The target was ribosomal protein S18-alanine N-acetyltransferase from Aeromonadales.

Target sequence: MINLKYYTRVLTKEDISYLKDLEQIEFLTQKSPWAAQEIAGCYEDTYKLIALFCKDKVIGFSVIYNTRVTTDLLTIGVLTQYQGQHLGQMLLLDTLKEALNVKAIECFLEVRVSNVVAQNLYKKFGFKQVGIRKEYYSAQNGHAAEDAYTMQLADIASAVEKLS

Starting minibinder sequence: MTKLERILNDFYDALSDFSGGDEEVLAEFQVILDKLFNAKNGKEFYDAVVELSELLYEYTKDKDHETEEYGNLYIAMRDIKDYFFATYLR

This is the structural model for those sequences.
Amino acid sequence: MINLKYYTRVLTKEDISYLKDLEQIEFLTQKSPWAAQEIAGCYEDTYKLIALFCKDKVIGFSVIYNTRVTTDLLTIGVLTQYQGQHLGQMLLLDTLKEALNVKAIECFLEVRVSNVVAQNLYKKFGFKQVGIRKEYYSAQNGHAAEDAYTMQLADIASAVEKLS
Amino acid sequence: MTKLERILNDFYDALSDFSGGDEEVLAEFQVILDKLFNAKNGKEFYDAVVELSELLYEYTKDKDHETEEYGNLYIAMRDIKDYFFATYLR
Repeated sequence: MINLKYYTRVLTKEDISYLKDLEQIEFLTQKSPWAAQEIAGCYEDTYKLIALFCKDKVIGFSVIYNTRVTTDLLTIGVLTQYQGQHLGQMLLLDTLKEALNVKAIECFLEVRVSNVVAQNLYKKFGFKQVGIRKEYYSAQNGHAAEDAYTMQLADIASAVEKLS
Repeated sequence: MTKLERILNDFYDALSDFSGGDEEVLAEFQVILDKLFNAKNGKEFYDAVVELSELLYEYTKDKDHETEEYGNLYIAMRDIKDYFFATYLR
């Protein structure tokens, strides 16, 4: 079976034409979506923007904030019509590989306390809860304000090795 | 007090709680917090954030990360990173 249908790559400033597609993905996949201008800021070198493609179409993306030894996963999403928990796992794995490429040792993220599916995926990679941010997610789009768990992956290299 | 001053003071306070008020640790970090406060542009601020991240990693890597003090310190660190995004990249 050939599986060349799905792949990821880092987007650079030369890929700004995808910005509107990324905004649409945020809107469709996040309860608190970023606006286009916030996504556009992530094309700067202090961030890495990793896109997941099906053929020519971008169907998901992630963003990391790079401060060398520590990185933060700021957002990750895959369009729901592209079924399979393995695409979210594929995107997360490739995101962590990019974090290693930029010399990160550890990764942090926030996740809604209600988002058990994402939490279980993160735990599979070795993320552990290290805190709670109360009402981190503001009420909007018909969703009440919600707490976030802060999770840490202390050893990105080990996680990538295990799940590659 | 400016937004930046409040964010940096919150980090100092969280570090004080985490370190048990260790004055040598606080003084070492204060050098970097001063760089953040005095940064003239986004490049200088970002470079200081990288320096802060490296020192924080080295100081905390062998400590217990399942404490409220650690979580609060991470939150304060994240607020510094969010300030960069809001100020220099939006």

All structures and binding effects described here were computed rather than measured, and experiments might show otherwise.

## Arg78Lys

Arg78, in the binder's fourth helix, formed a salt bridge with target Glu110 and lay near the like charge of target Arg133. Introducing Arg78Lys kept the predicted affinity about the same. Lysine reproduced both the attraction and the repulsion, suggesting that either positive side chain could serve. Arg78 was retained.

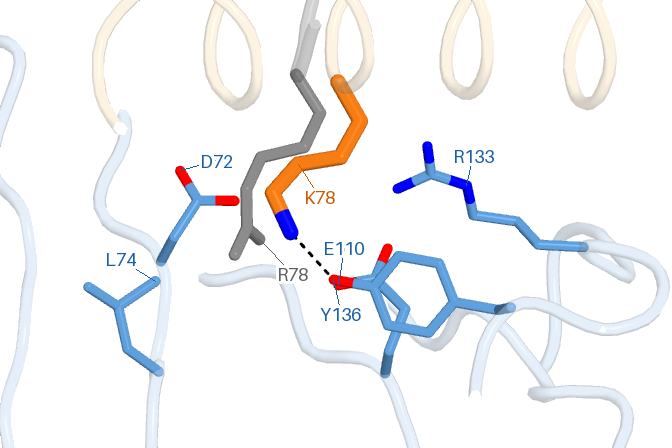
Arg78Lys, with the old side chain gray, the new one orange, and target residues including Glu110 and Arg133 blue. These views use one predicted model apiece and draw its polar contacts as dashes; only those that persist from model to model count as bonds in the text.

## Phe84His

Further along helix 4, binder Phe84 rested against target Tyr65. Grafting Phe84His onto the starting design improved its modelled grip. Histidine preserved the packing and added a hydrogen bond to Tyr65, so a polar ring probably suited the tyrosine better than a purely hydrocarbon one. This mutant became the best design so far.

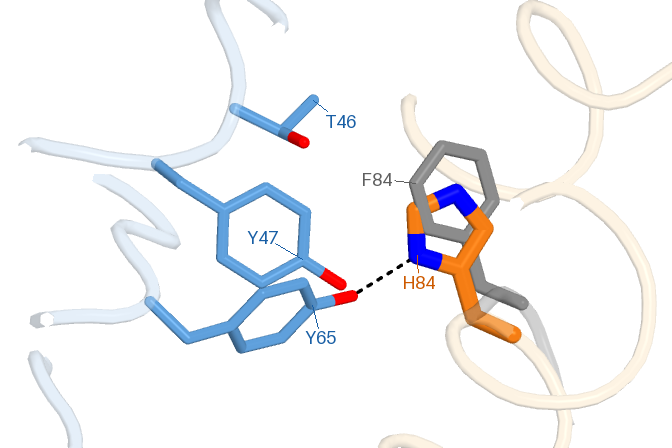
Phe84His beside target Thr46, Tyr47 and Tyr65.

## Glu54Tyr

In helix 3, binder Glu54 paired with the charge of target Arg68 and leaned on target Val69. Introduced into the best design so far, Glu54Tyr was neutral for predicted binding. Tyrosine kept the valine contact but gave up the salt bridge, which may therefore have contributed little on balance. The substitution was set aside.

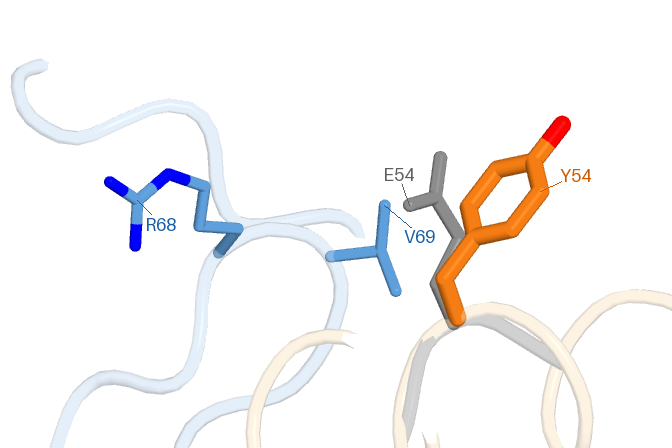
Glu54Tyr with target Arg68 and Val69.

## Ser53Ala

The neighboring binder residue, Ser53, was hydrogen-bonded to target Thr67. Introducing Ser53Ala left the computed affinity much as it was. Alanine only grazed target Thr67, Val69 and Thr70. The serine's bond may have done little more than repay the cost of removing water from its hydroxyl. Ser53 stayed.

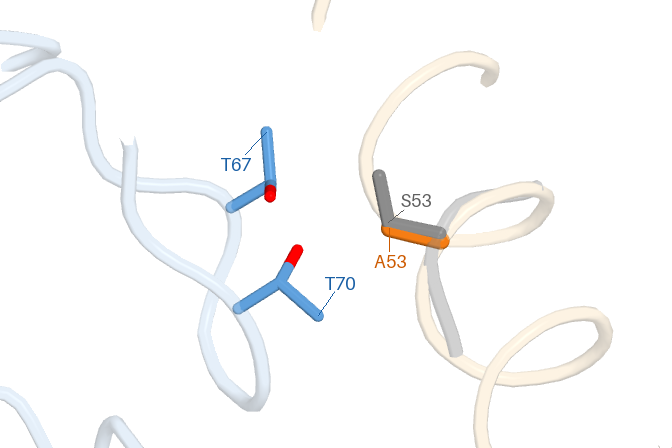
Ser53Ala near target Thr67 and Thr70.

## Tyr57Met

Binder Tyr57, also in helix 3, lay against target Val69, Ile105 and Glu106. Grafting Tyr57Met onto the best design so far loosened its predicted grip. Methionine reached the same residues, so the local contacts alone did not explain the loss, although a broad, rigid ring may have covered them better than a flexible chain. Among several shifts elsewhere, binder Tyr74 lost its hydrogen bond to target Asp72. Tyr57 was kept.

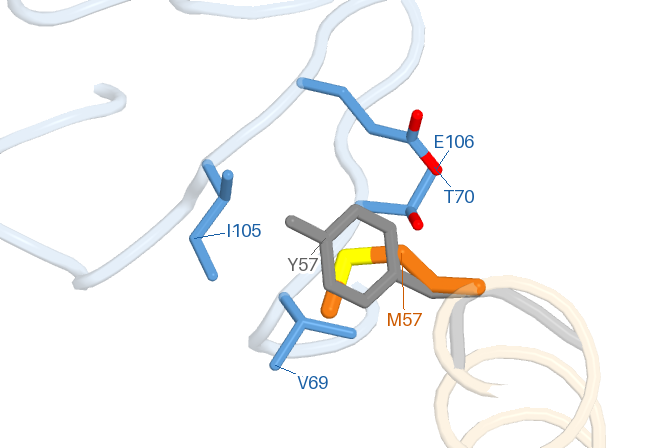
Tyr57Met against target Val69, Ile105 and Glu106.

## Tyr74Phe

From helix 4, binder Tyr74 hydrogen-bonded to target Asp72 and Glu110 and packed against target Phe108 and Thr150. Tyr74Phe, which removed the hydroxyl, was a neutral change for modelled binding. Phenylalanine retained only the Phe108 contact. The hydrogen bonds thus appeared dispensable, making the lost Asp72 bond an unlikely explanation for the previous mutant. The substitution was not carried forward.

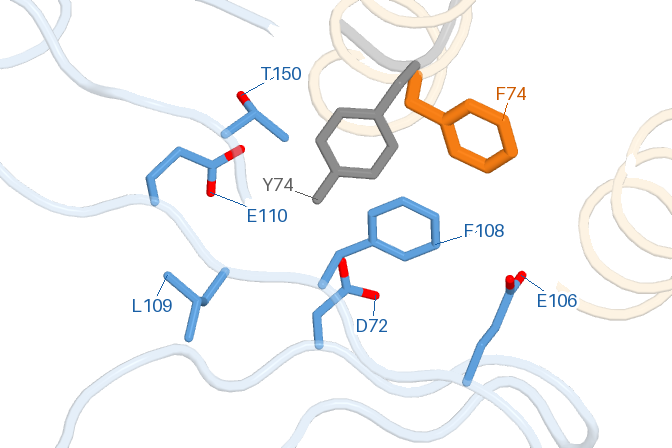
Tyr74Phe among target Asp72, Phe108, Glu110 and Thr150.

## Val49Ile

Binder Val49, in helix 3, was scarcely in reach of target Tyr65 and Thr67. Introducing Val49Ile preserved the expected affinity. The longer side chain settled against Thr67, but the added surface was presumably too small to matter. Val49 remained.

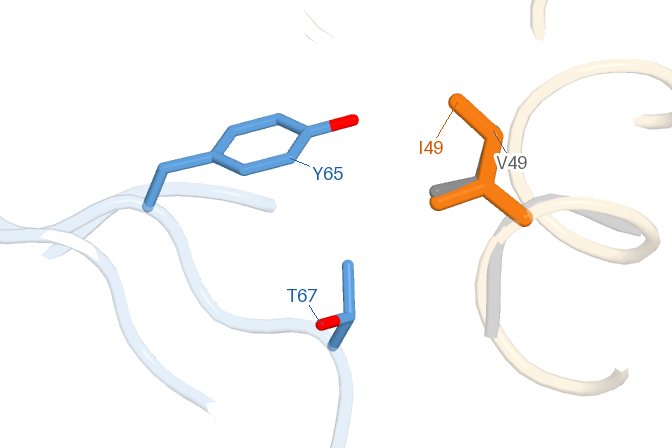
Val49Ile beside target Tyr65 and Thr67.

## Lys81Glu

In helix 4, binder Lys81 lay along target Tyr65 and formed a salt bridge with target Asp72. Grafting Lys81Glu onto the best design so far weakened its computed hold. Glutamate still touched Tyr65 but placed a negative charge beside Asp72. Exchanging attraction for repulsion was the likely cause, and a new hydrogen bond from binder Ser53 to target Thr70 did not compensate. Lys81 was retained.

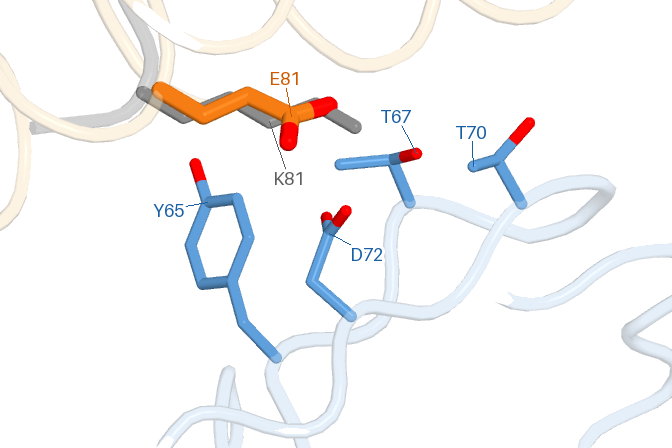
Lys81Glu with target Tyr65, Thr70 and Asp72.

## Phe85Tyr

Binder Phe85, late in helix 4, contacted target Glu38 and Tyr47. Introduced here, Phe85Tyr was neutral for predicted binding. The ring stayed on Tyr47 and the new hydroxyl bonded to the backbone of Glu38, while binder Arg90 lost its salt bridge with that glutamate. Gain and loss may have cancelled, and the mutant was set aside.

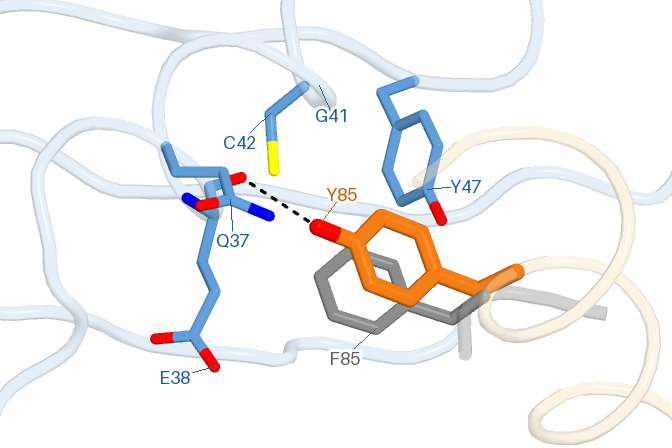
Phe85Tyr near target Glu38, Gly41 and Tyr47.

## Leu89Phe

In the binder's terminal loop, Leu89 touched target Glu44 and Tyr47. Introducing Leu89Phe kept the modelled affinity level. Phenylalanine held those contacts and also reached target Gly41, but extra packing may have been worth little so near a chain end, where mobility is common. Leu89 stayed.

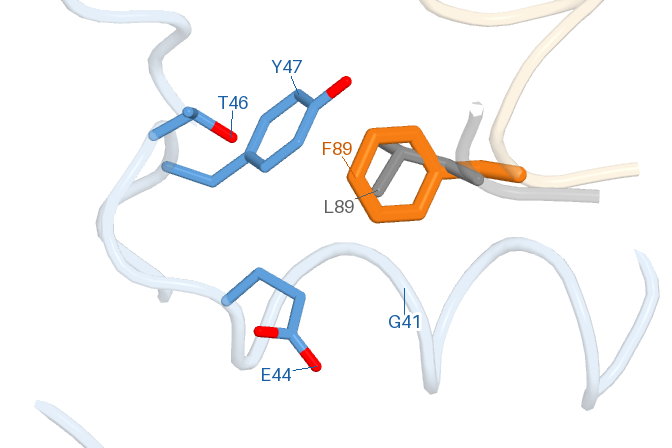
Leu89Phe beside target Gly41, Glu44 and Tyr47.

## Phe85Met

Phe85Met replaced the binder ring that rested on target Glu38 and Tyr47 with an unbranched side chain. Grafted onto the best design so far, it improved the predicted grip. Methionine left Glu38, kept Tyr47 and reached target Tyr65 and Leu74. Its flexibility probably gave access to a hydrophobic patch that neither phenylalanine nor tyrosine had fully engaged. Other contacts shifted too, including a new hydrogen bond from binder Arg78 to target Tyr136. Met85 was carried forward with His84.

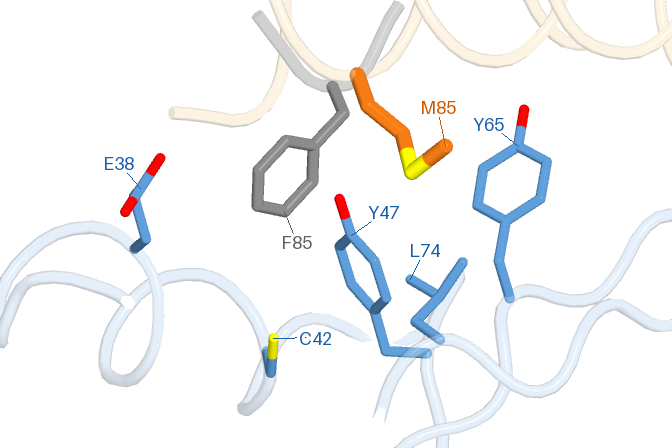
Phe85Met among target Glu38, Tyr47, Tyr65 and Leu74.

## Lys81Thr

Binder Lys81 still packed against target Tyr65 and paired with target Asp72. Introduced into the Phe84His/Phe85Met binder, Lys81Thr was a setback for computed binding. Threonine kept the packing without the salt bridge, and binder Arg78 lost its bond to target Tyr136. Since uncharged and acidic replacements both fared worse, the attraction to Asp72 itself probably mattered, beyond simply avoiding repulsion. The lysine was kept.

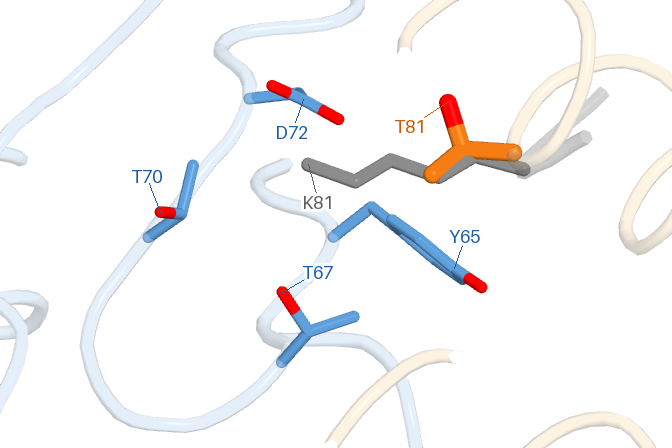
Lys81Thr with target Tyr65, Thr70 and Asp72.

## Ile75Ser

Binder Ile75, in helix 4, leaned on target Arg133. Introducing Ile75Ser left the expected affinity about the same. Serine still touched the arginine, although binder Asp82 lost its salt bridge to it. Neither hydrophobic bulk here nor that charge pair seemed essential. Ile75 remained.

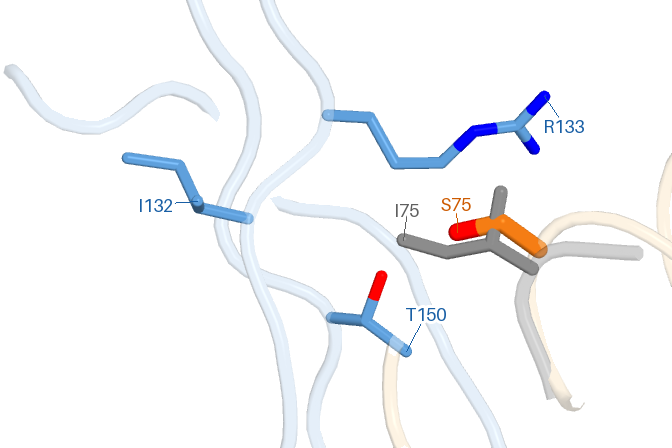
Ile75Ser near target Ile132, Arg133 and Thr150.

## Gly71Leu

One turn earlier, binder Gly71 made only glancing contact with target Val130 and Gly131. Grafting Gly71Leu onto the best design so far left its modelled grip essentially unchanged. Leucine packed against Gly131 and binder Tyr74 engaged target Glu110. However, binder Tyr70 lost its packing on target Val130 and Gln152, and binder Arg78 its salt bridge with target Asp72. The added bulk apparently just redistributed contacts, and Gly71 was retained.

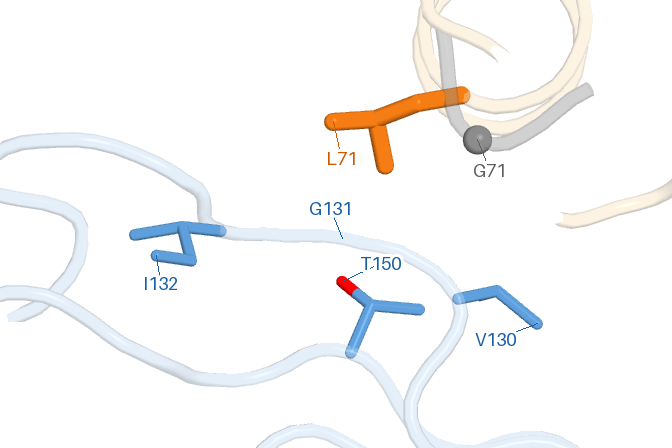
Gly71Leu beside target Val130, Gly131 and Ile132.

## Ser53Gln

Ser53Gln lengthened the binder side chain that hydrogen-bonded to target Thr67. It was a neutral change for predicted binding. Glutamine lay against target Thr67 and Thr70 and moved the hydrogen bond to the latter. Together with the alanine mutant, this suggested a position tolerant of different sizes and polarities. Ser53 stayed.

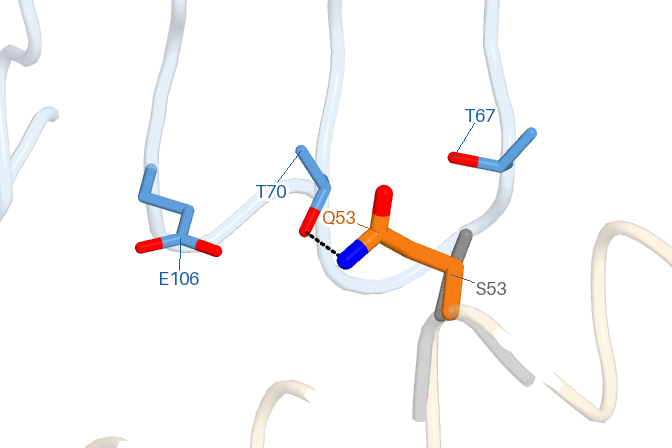
Ser53Gln with target Thr67, Thr70 and Glu106.

## Tyr70Val

Early in helix 4, binder Tyr70 covered target Val130 and Gln152 and hydrogen-bonded to the glutamine. Introducing Tyr70Val maintained the computed affinity. Valine made no lasting contact with the target, but binder Tyr74 took up Val130, and binder Asp82 gained a hydrogen bond to target Tyr136. These adjustments may have made up for the missing ring. The substitution was not adopted.

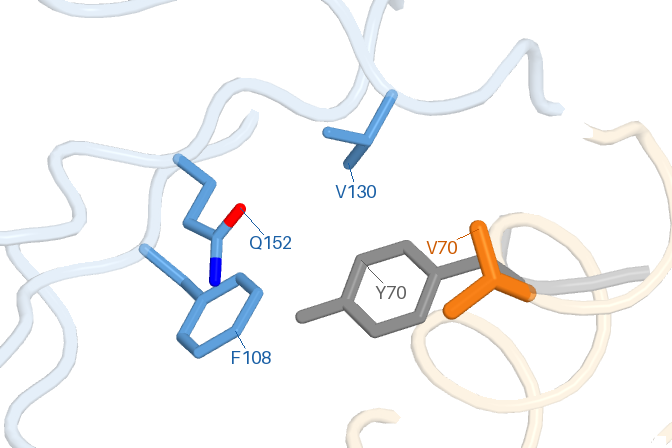
Tyr70Val near target Phe108, Val130 and Gln152.

## Val50Ala

Binder Val50, in helix 3, sat against target Thr67 and Arg68. Grafting Val50Ala onto the best design so far made no appreciable difference to its predicted grip. Alanine touched the same residues, so a methyl group seemed sufficient. Val50 was kept.

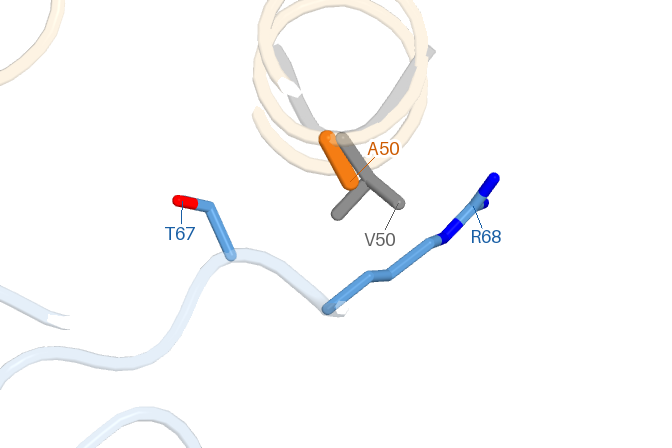
Val50Ala against target Thr67 and Arg68.

## The design and its interface

The best design overall was Phe84His/Phe85Met, which was predicted to bind far better than the starting design and had a confidently modelled interface.

Final sequence: MTKLERILNDFYDALSDFSGGDEEVLAEFQVILDKLFNAKNGKEFYDAVVELSELLYEYTKDKDHETEEYGNLYIAMRDIKDYHMATYLR

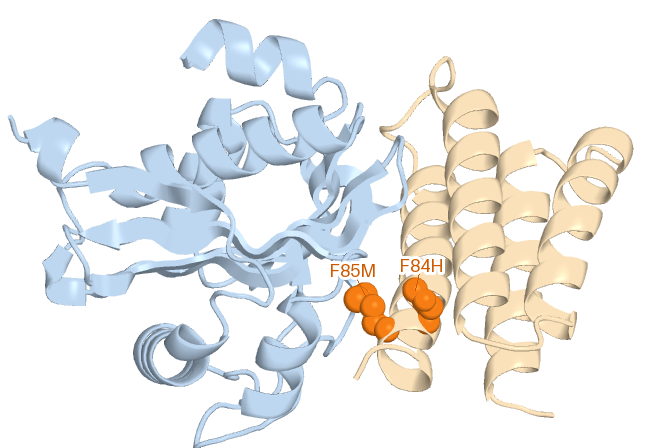
The final complex, with the target pale blue, the binder pale orange and the Phe84His/Phe85Met side chains as orange spheres.

The predictions favored a binder whose fourth helix met the surface around target Tyr65 with complementary chemistry. This meant a ring capable of hydrogen bonding at binder position 84, a flexible hydrophobic chain at 85 reaching target Tyr47, Tyr65 and Leu74, and a long, positive side chain at 81 paired with target Asp72. On helix 3, they preferred tyrosine to methionine at 57, over target Val69, Ile105 and Glu106.

Binder positions 49, 50, 53, 54, 70, 71, 74, 75, 78 and 89 tolerated the substitutions tried, though only singly, and the mutants at 74 and 78 preserved the ring and the charge respectively. An added contact or hydrogen bond did not by itself improve predicted binding. The choices to avoid were removing or reversing the charge at 81, giving up the ring at 57, and placing phenylalanine at 84 or either phenylalanine or tyrosine at 85.